# Fitting a nanobody to a PRD domain

How do you cover a surface where greasy side chains lie among glutamates and histidines? Burying hydrocarbon is generally favorable, but burying a polar group costs it its water. This largely helical site, on a PRD domain-containing protein from Lactobacillaceae, presents both at once.

The target: MSGMDEPWLTEDVQKVLREAHHQAETADALAYVFKLMRQAEIEPTELQLVILINHVSEMVDRSITGEQLPAVEPEMFAGVSPVALNIAGQLVNHLGNLSDSEKYVVSIHFETALQNS

The starting nanobody: EVQLVESGGGLVKPGGSLRLSCAASGFTLESYVMAWFRQAPGKEREFVSAILPIGNTKYADSVKGRFTISRDNAKNSLYLQMNSLRAEDTAVYYCARGKEAYVTPDESDYDYWGQGTLVTVSS

All structures and binding effects here are computed, not measured. Numbering runs sequentially along each chain rather than by an antibody scheme. Mutations are always in the binder, and each round starts from the current lead, the best design so far.

## Round 1: E100L

Problem: E100, in the binder's CDR3 loop, hydrogen-bonds to target H55 and forms a salt bridge with R62, but sits near the like-charged E58. What would you anticipate from E100L?

Solution: A predicted decline. Leucine reaches target L69 but gives up the polar bonds, while binder N56, K58 and Y102 lose some packing. The new contact probably cannot repay those losses.

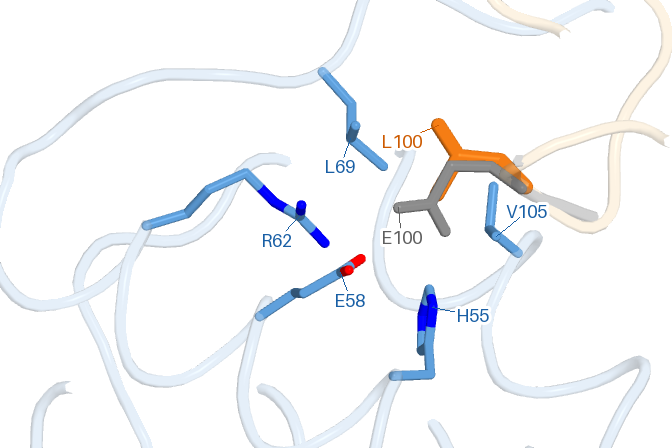
E100L beside target H55, E58, R62 and L69, with the old side chain gray, the new one orange and target residues blue. Only one of the repeated predictions is pictured each time, with dashes for its possible hydrogen bonds; the discussion ignores those that don't recur across predictions.

## Round 2: L52I

Problem: L52, in CDR2, rests against target M76. Judge the L52I variant: does binding drop?

Solution: No, predicted binding holds steady, and the lead stays. Isoleucine also meets M76, suggesting that either hydrophobic shape serves.

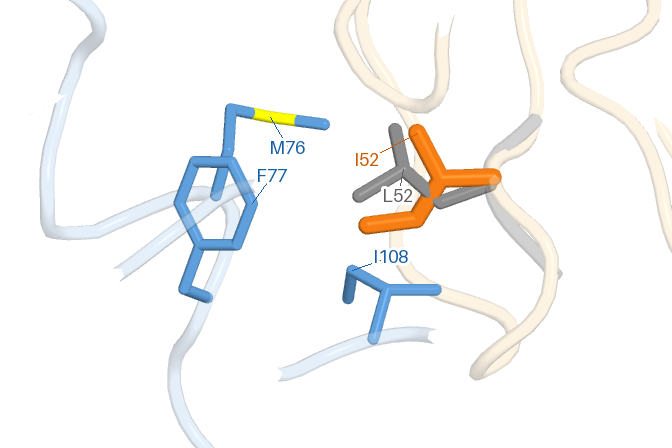
L52I near target M76, F77 and I108.

## Round 3: E30R+P53L+N56I+V103I

Problem: P53 touches target I108, while N56 lies against target M76 and hydrogen-bonds to the backbone of M76 and A78. Binder V103 grazes M76, and E30 has no steady partner. Gain, loss or no change?

Solution: A large predicted loss, with no reliable pose. Isoleucine cannot make asparagine's side-chain hydrogen bonds, a plausible cause that this combination does not isolate.

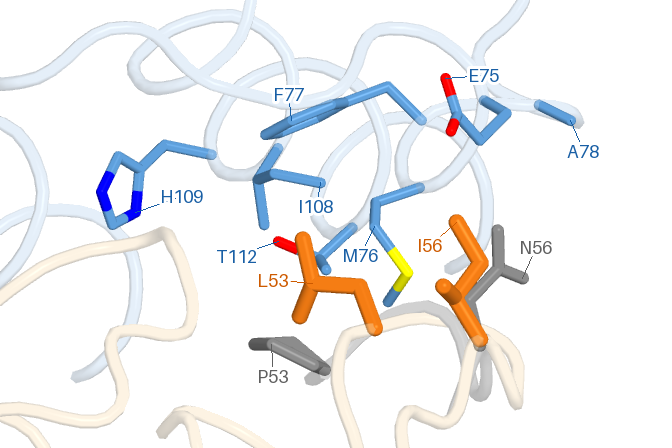
N56I and P53L laid onto the earlier pose, near target M76, A78 and I108.

## Round 4: E30S

Problem: E30, in CDR1, makes no lasting target contact. What would you expect from E30S?

Solution: Essentially no computed change, so E30 stays. Serine finds no partner either.

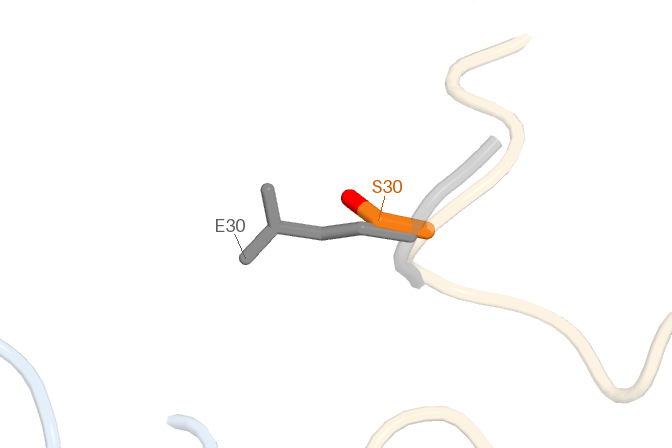
E30S, with no target residue close enough to draw.

## Round 5: P53M

Problem: Binder P53 sits against target I108. Does binding drop with P53M?

Solution: Yes, it is predicted to drop. Methionine touches target I108 and H109, but binder E100 loses its salt bridge to R62. Proline's rigidity may matter more than extra reach.

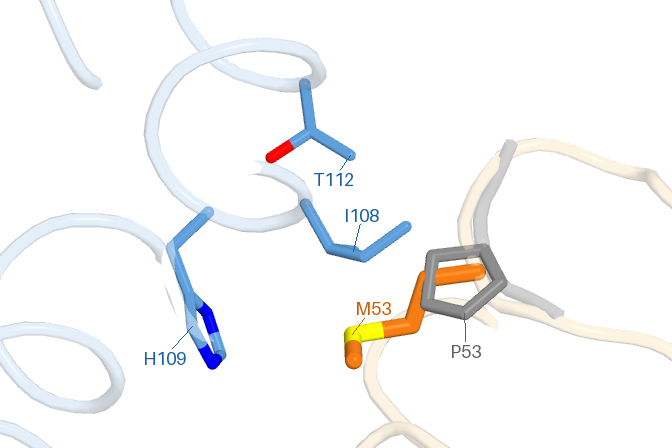
P53M beside target I108, H109 and T112.

## Round 6: P53V+N56F+A101I+Y102K

Problem: P53 and A101 meet target I108, N56 holds the target backbone, and Y102 covers target P70, V72 and V105. Gain, loss or no change from replacing all four?

Solution: A large modelled loss, without a dependable pose. Removing hydrogen bonds and putting a charge on a hydrophobic patch could both contribute.

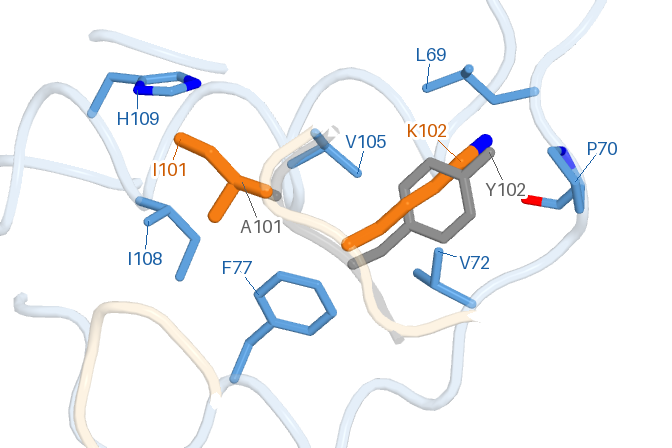
A101I and Y102K laid onto the earlier pose, near target P70, V72, V105 and I108.

## Round 7: Y32I+I54H+N56E+K58N

Problem: Y32 touches target I51, and I54 nestles against target F77, I108 and E111. N56 bonds to the target backbone, while K58 pairs with target E73. What would you anticipate from these four mutations?

Solution: A steep predicted decline, with no trustworthy placement. Removing a positive charge and adding a negative one probably suits this acidic region poorly, though the blame cannot be divided.

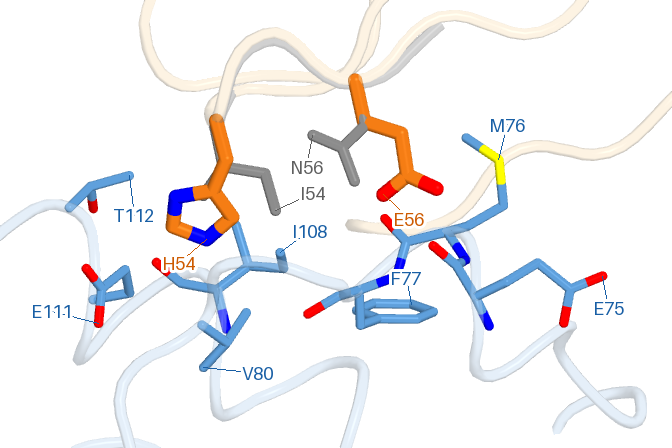
I54H and N56E laid onto the earlier pose, near target M76, F77, I108 and E111.

## Round 8: L52S

Problem: Binder L52 leans on target M76. Judge L52S: does binding drop?

Solution: Yes, predicted binding falls sharply, and no convincing pose emerges. Small, polar serine likely cannot cover the methionine as leucine and isoleucine do.

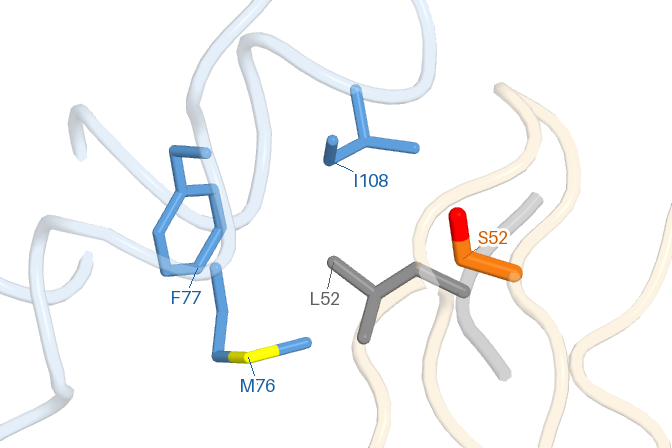
L52S near target M76, F77 and I108.

## Round 9: T28L+I54K+E100R+A101V

Problem: T28 touches target L47, I54 and A101 share target I108, and E100 bonds with target H55 and R62. Gain, loss or no change?

Solution: A large computed loss, leaving the pose uncertain. Lysine may be costly to bury, and arginine could repel target R62, but neither is tested alone.

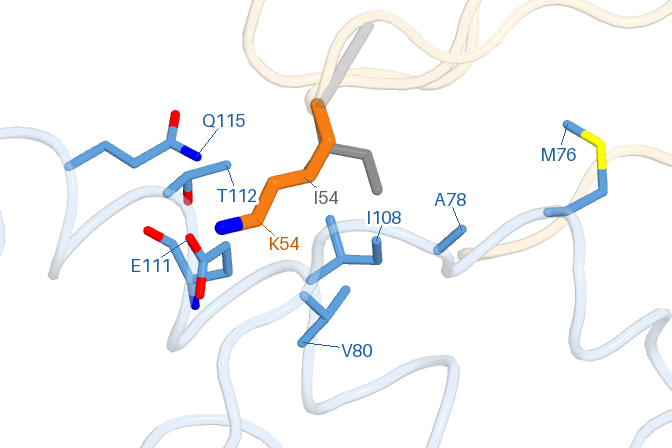
I54K laid onto the earlier pose, near target V80, I108 and E111.

## Round 10: T104S

Problem: T104, in CDR3, has no steady target contact. What would you expect from T104S?

Solution: A predicted improvement, and this variant becomes the current lead. Serine has no steady partner either, so the contacts do not explain the gain.

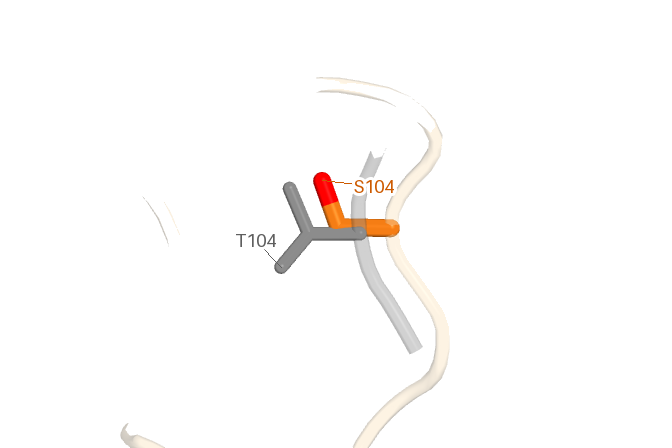
T104S, with no target residue close enough to draw.

## Round 11: Y102W

Problem: Binder Y102 lies across target P70, V72 and V105. Does binding drop with Y102W?

Solution: Yes, modelled binding drops steeply, with no reliable pose. Tryptophan is also aromatic, but its larger ring system may not fit here.

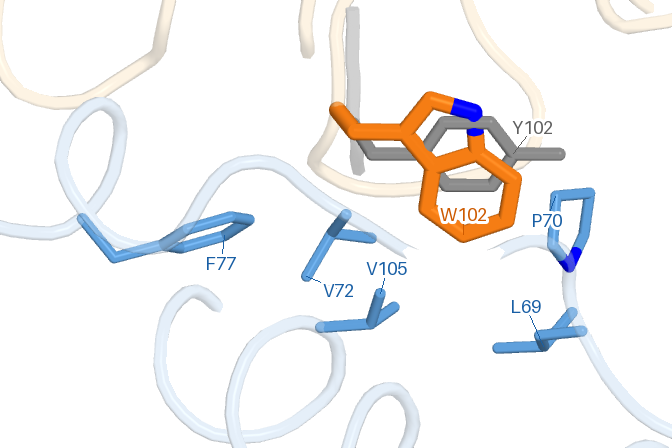
Y102W near target L69, P70, V72 and V105.

## Round 12: E100Y

Problem: Binder E100 engages target H55 and R62, close to E58. Gain, loss or no change from E100Y?

Solution: No appreciable predicted change, so E100 stays. Tyrosine hydrogen-bonds to target E58 instead. Turning repulsion into a bond, which leucine cannot do, may offset the lost partners.

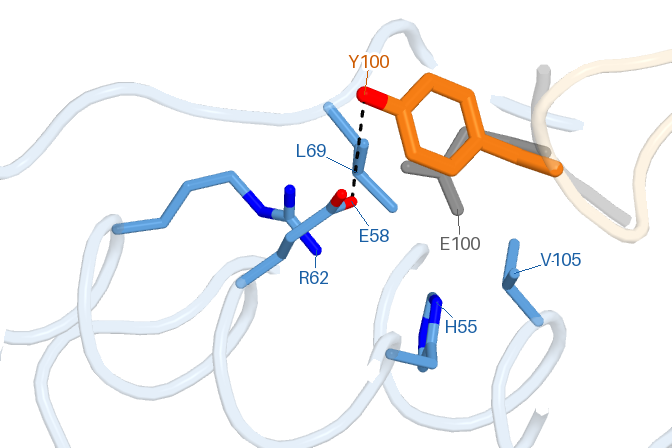
E100Y beside target H55, E58 and R62.

## Round 13: A101F

Problem: Binder A101 offers a methyl group to target I108. What would you anticipate from A101F?

Solution: A computed improvement, and A101F joins T104S in the lead. The ring reaches target I51 and H109, and binder L52 now touches target I108. The added burial apparently outweighs the loss of E100's hydrogen bond to target H55.

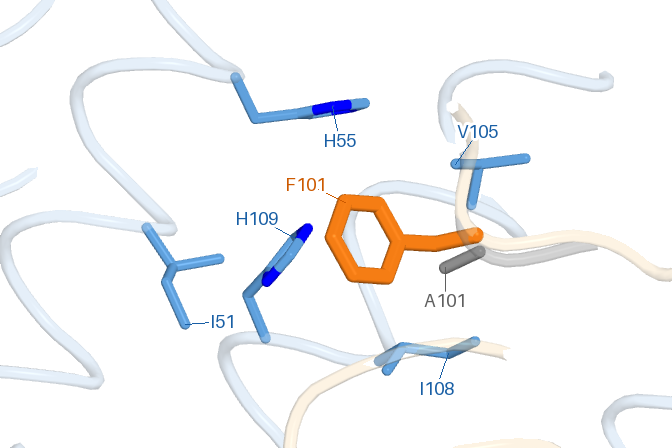
A101F among target I51, H55, I108 and H109.

## Round 14: N56D+T57S+E100I+F101H

Problem: N56 holds the target backbone, T57 brushes target M76, E100 sits near target E58, and F101 meets target I51 and H109. Judge the combination: does binding drop?

Solution: Yes, predicted binding falls a long way, and the pose is unresolved. Aspartate lacks asparagine's hydrogen-bond donor, and histidine is more polar than phenylalanine. Either could contribute.

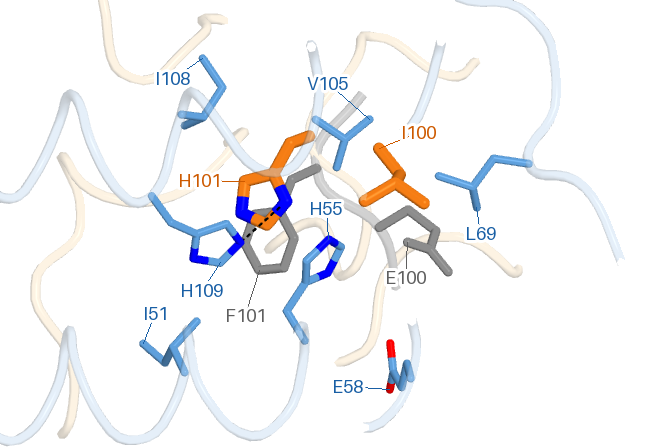
F101H and E100I near target I51, H55, E58 and H109.

## Round 15: L52N

Problem: Binder L52 now touches target M76 and I108. Gain, loss or no change from L52N?

Solution: A large predicted loss. Asparagine leaves I108, though it still touches M76 and bonds to its backbone, and binder K58, E100 and F101 all gain contacts. Those additions do not explain the result; the cost of burying a polar amide might.

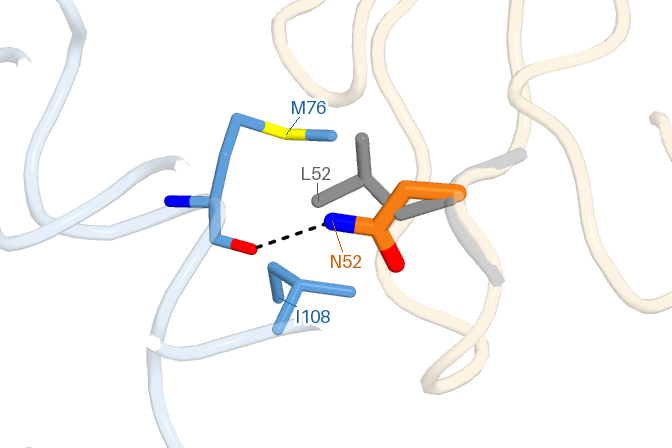
L52N beside target M76 and I108.

## Round 16: E30S

Problem: E30 still lacks a steady target partner. What would you expect from E30S in the current lead?

Solution: Essentially no predicted change, and it is not kept. Serine again makes no lasting contact.

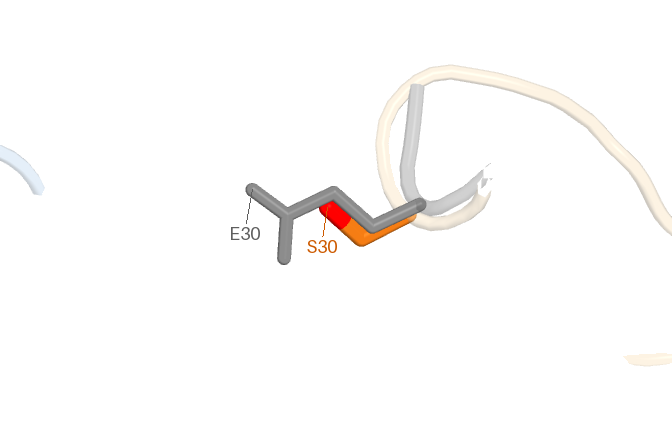
E30S, with no target residue near enough to show.

## Round 17: L52N+P53S+N56D+E100G

Problem: L52, P53 and N56 together engage target M76, A78 and I108, while E100 neighbors target E58. Does binding drop when all four change?

Solution: Yes, computed binding plunges, with no credible pose. L52N, already damaging alone, may be sufficient, and serine and glycine could also loosen the loops.

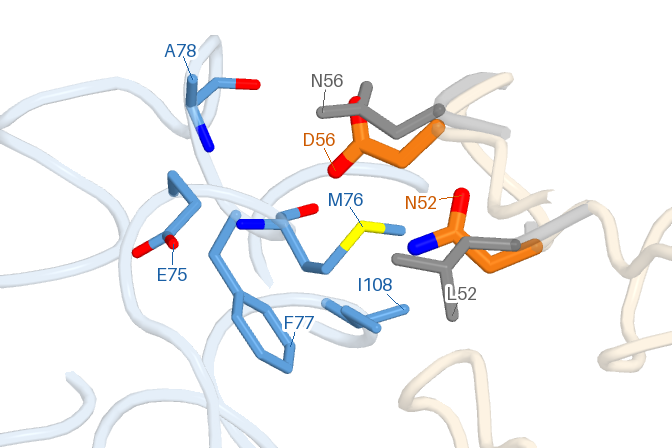
N56D and L52N laid onto the earlier pose, near target M76, A78 and I108.

## Round 18: T28V+E30S+S31Y+L52I

Problem: T28 touches target L47, S31 skims target L47 and I51, and L52 meets target M76 and I108. E30 has no steady partner. Gain, loss or no change?

Solution: A predicted gain, and all four mutations are kept. Y31 spreads over target L47, Q48 and I51, V28 keeps L47, I52 keeps only M76, and S30 stays unengaged. The tyrosine's broad face is a plausible source, since E30S and L52I are neutral in earlier rounds, but nothing separates it from T28V or a joint effect.

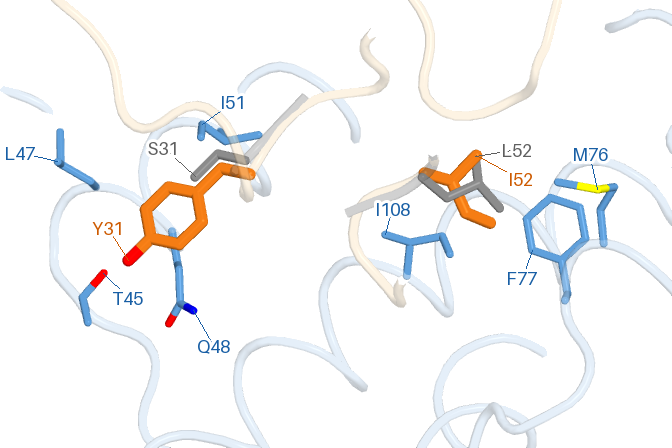
S31Y and L52I with target L47, Q48, I51 and M76.

## What this target wants

The best design carries T28V+E30S+S31Y+L52I+A101F+T104S and is predicted to bind far better than the start, with a confidently modelled interface.

Its sequence: EVQLVESGGGLVKPGGSLRLSCAASGFVLSYYVMAWFRQAPGKEREFVSAIIPIGNTKYADSVKGRFTISRDNAKNSLYLQMNSLRAEDTAVYYCARGKEFYVSPDESDYDYWGQGTLVTVSS

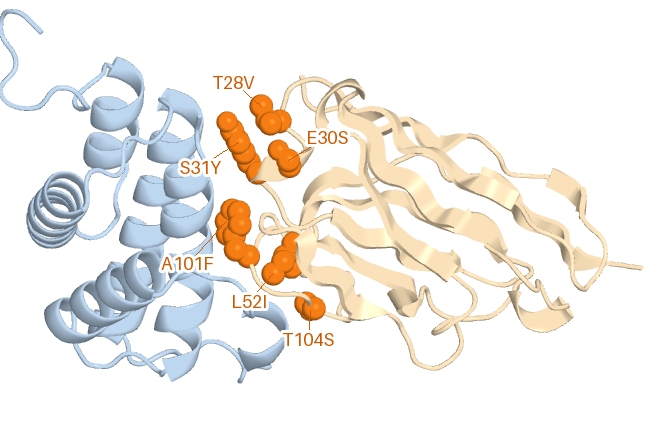
The final complex, with the target pale blue, the binder pale orange and side chains that differ from the start as orange spheres.

The predictions favor hydrophobic coverage supported by polar anchors. In CDR2, that means leucine or isoleucine at 52 against target M76, with P53 and I54 over target I108. N56 bonds to the target backbone and K58 pairs with target E73, although I54, N56 and K58 are never mutated alone.

Aromatic rings cover much of the rest: F101 on target I51 and H109, Y102 on target L69, P70, V72 and V105, and Y31 and Y32 around target I51, with V28 on nearby L47. Position 100 accepts glutamate or tyrosine, position 30 accepts glutamate or serine, and serine is favored at 104 for reasons the contacts do not reveal.

The predictions argue against polar residues at 52, methionine at 53, leucine at 100, tryptophan at 102, and changing the chemistry of several established contacts at once.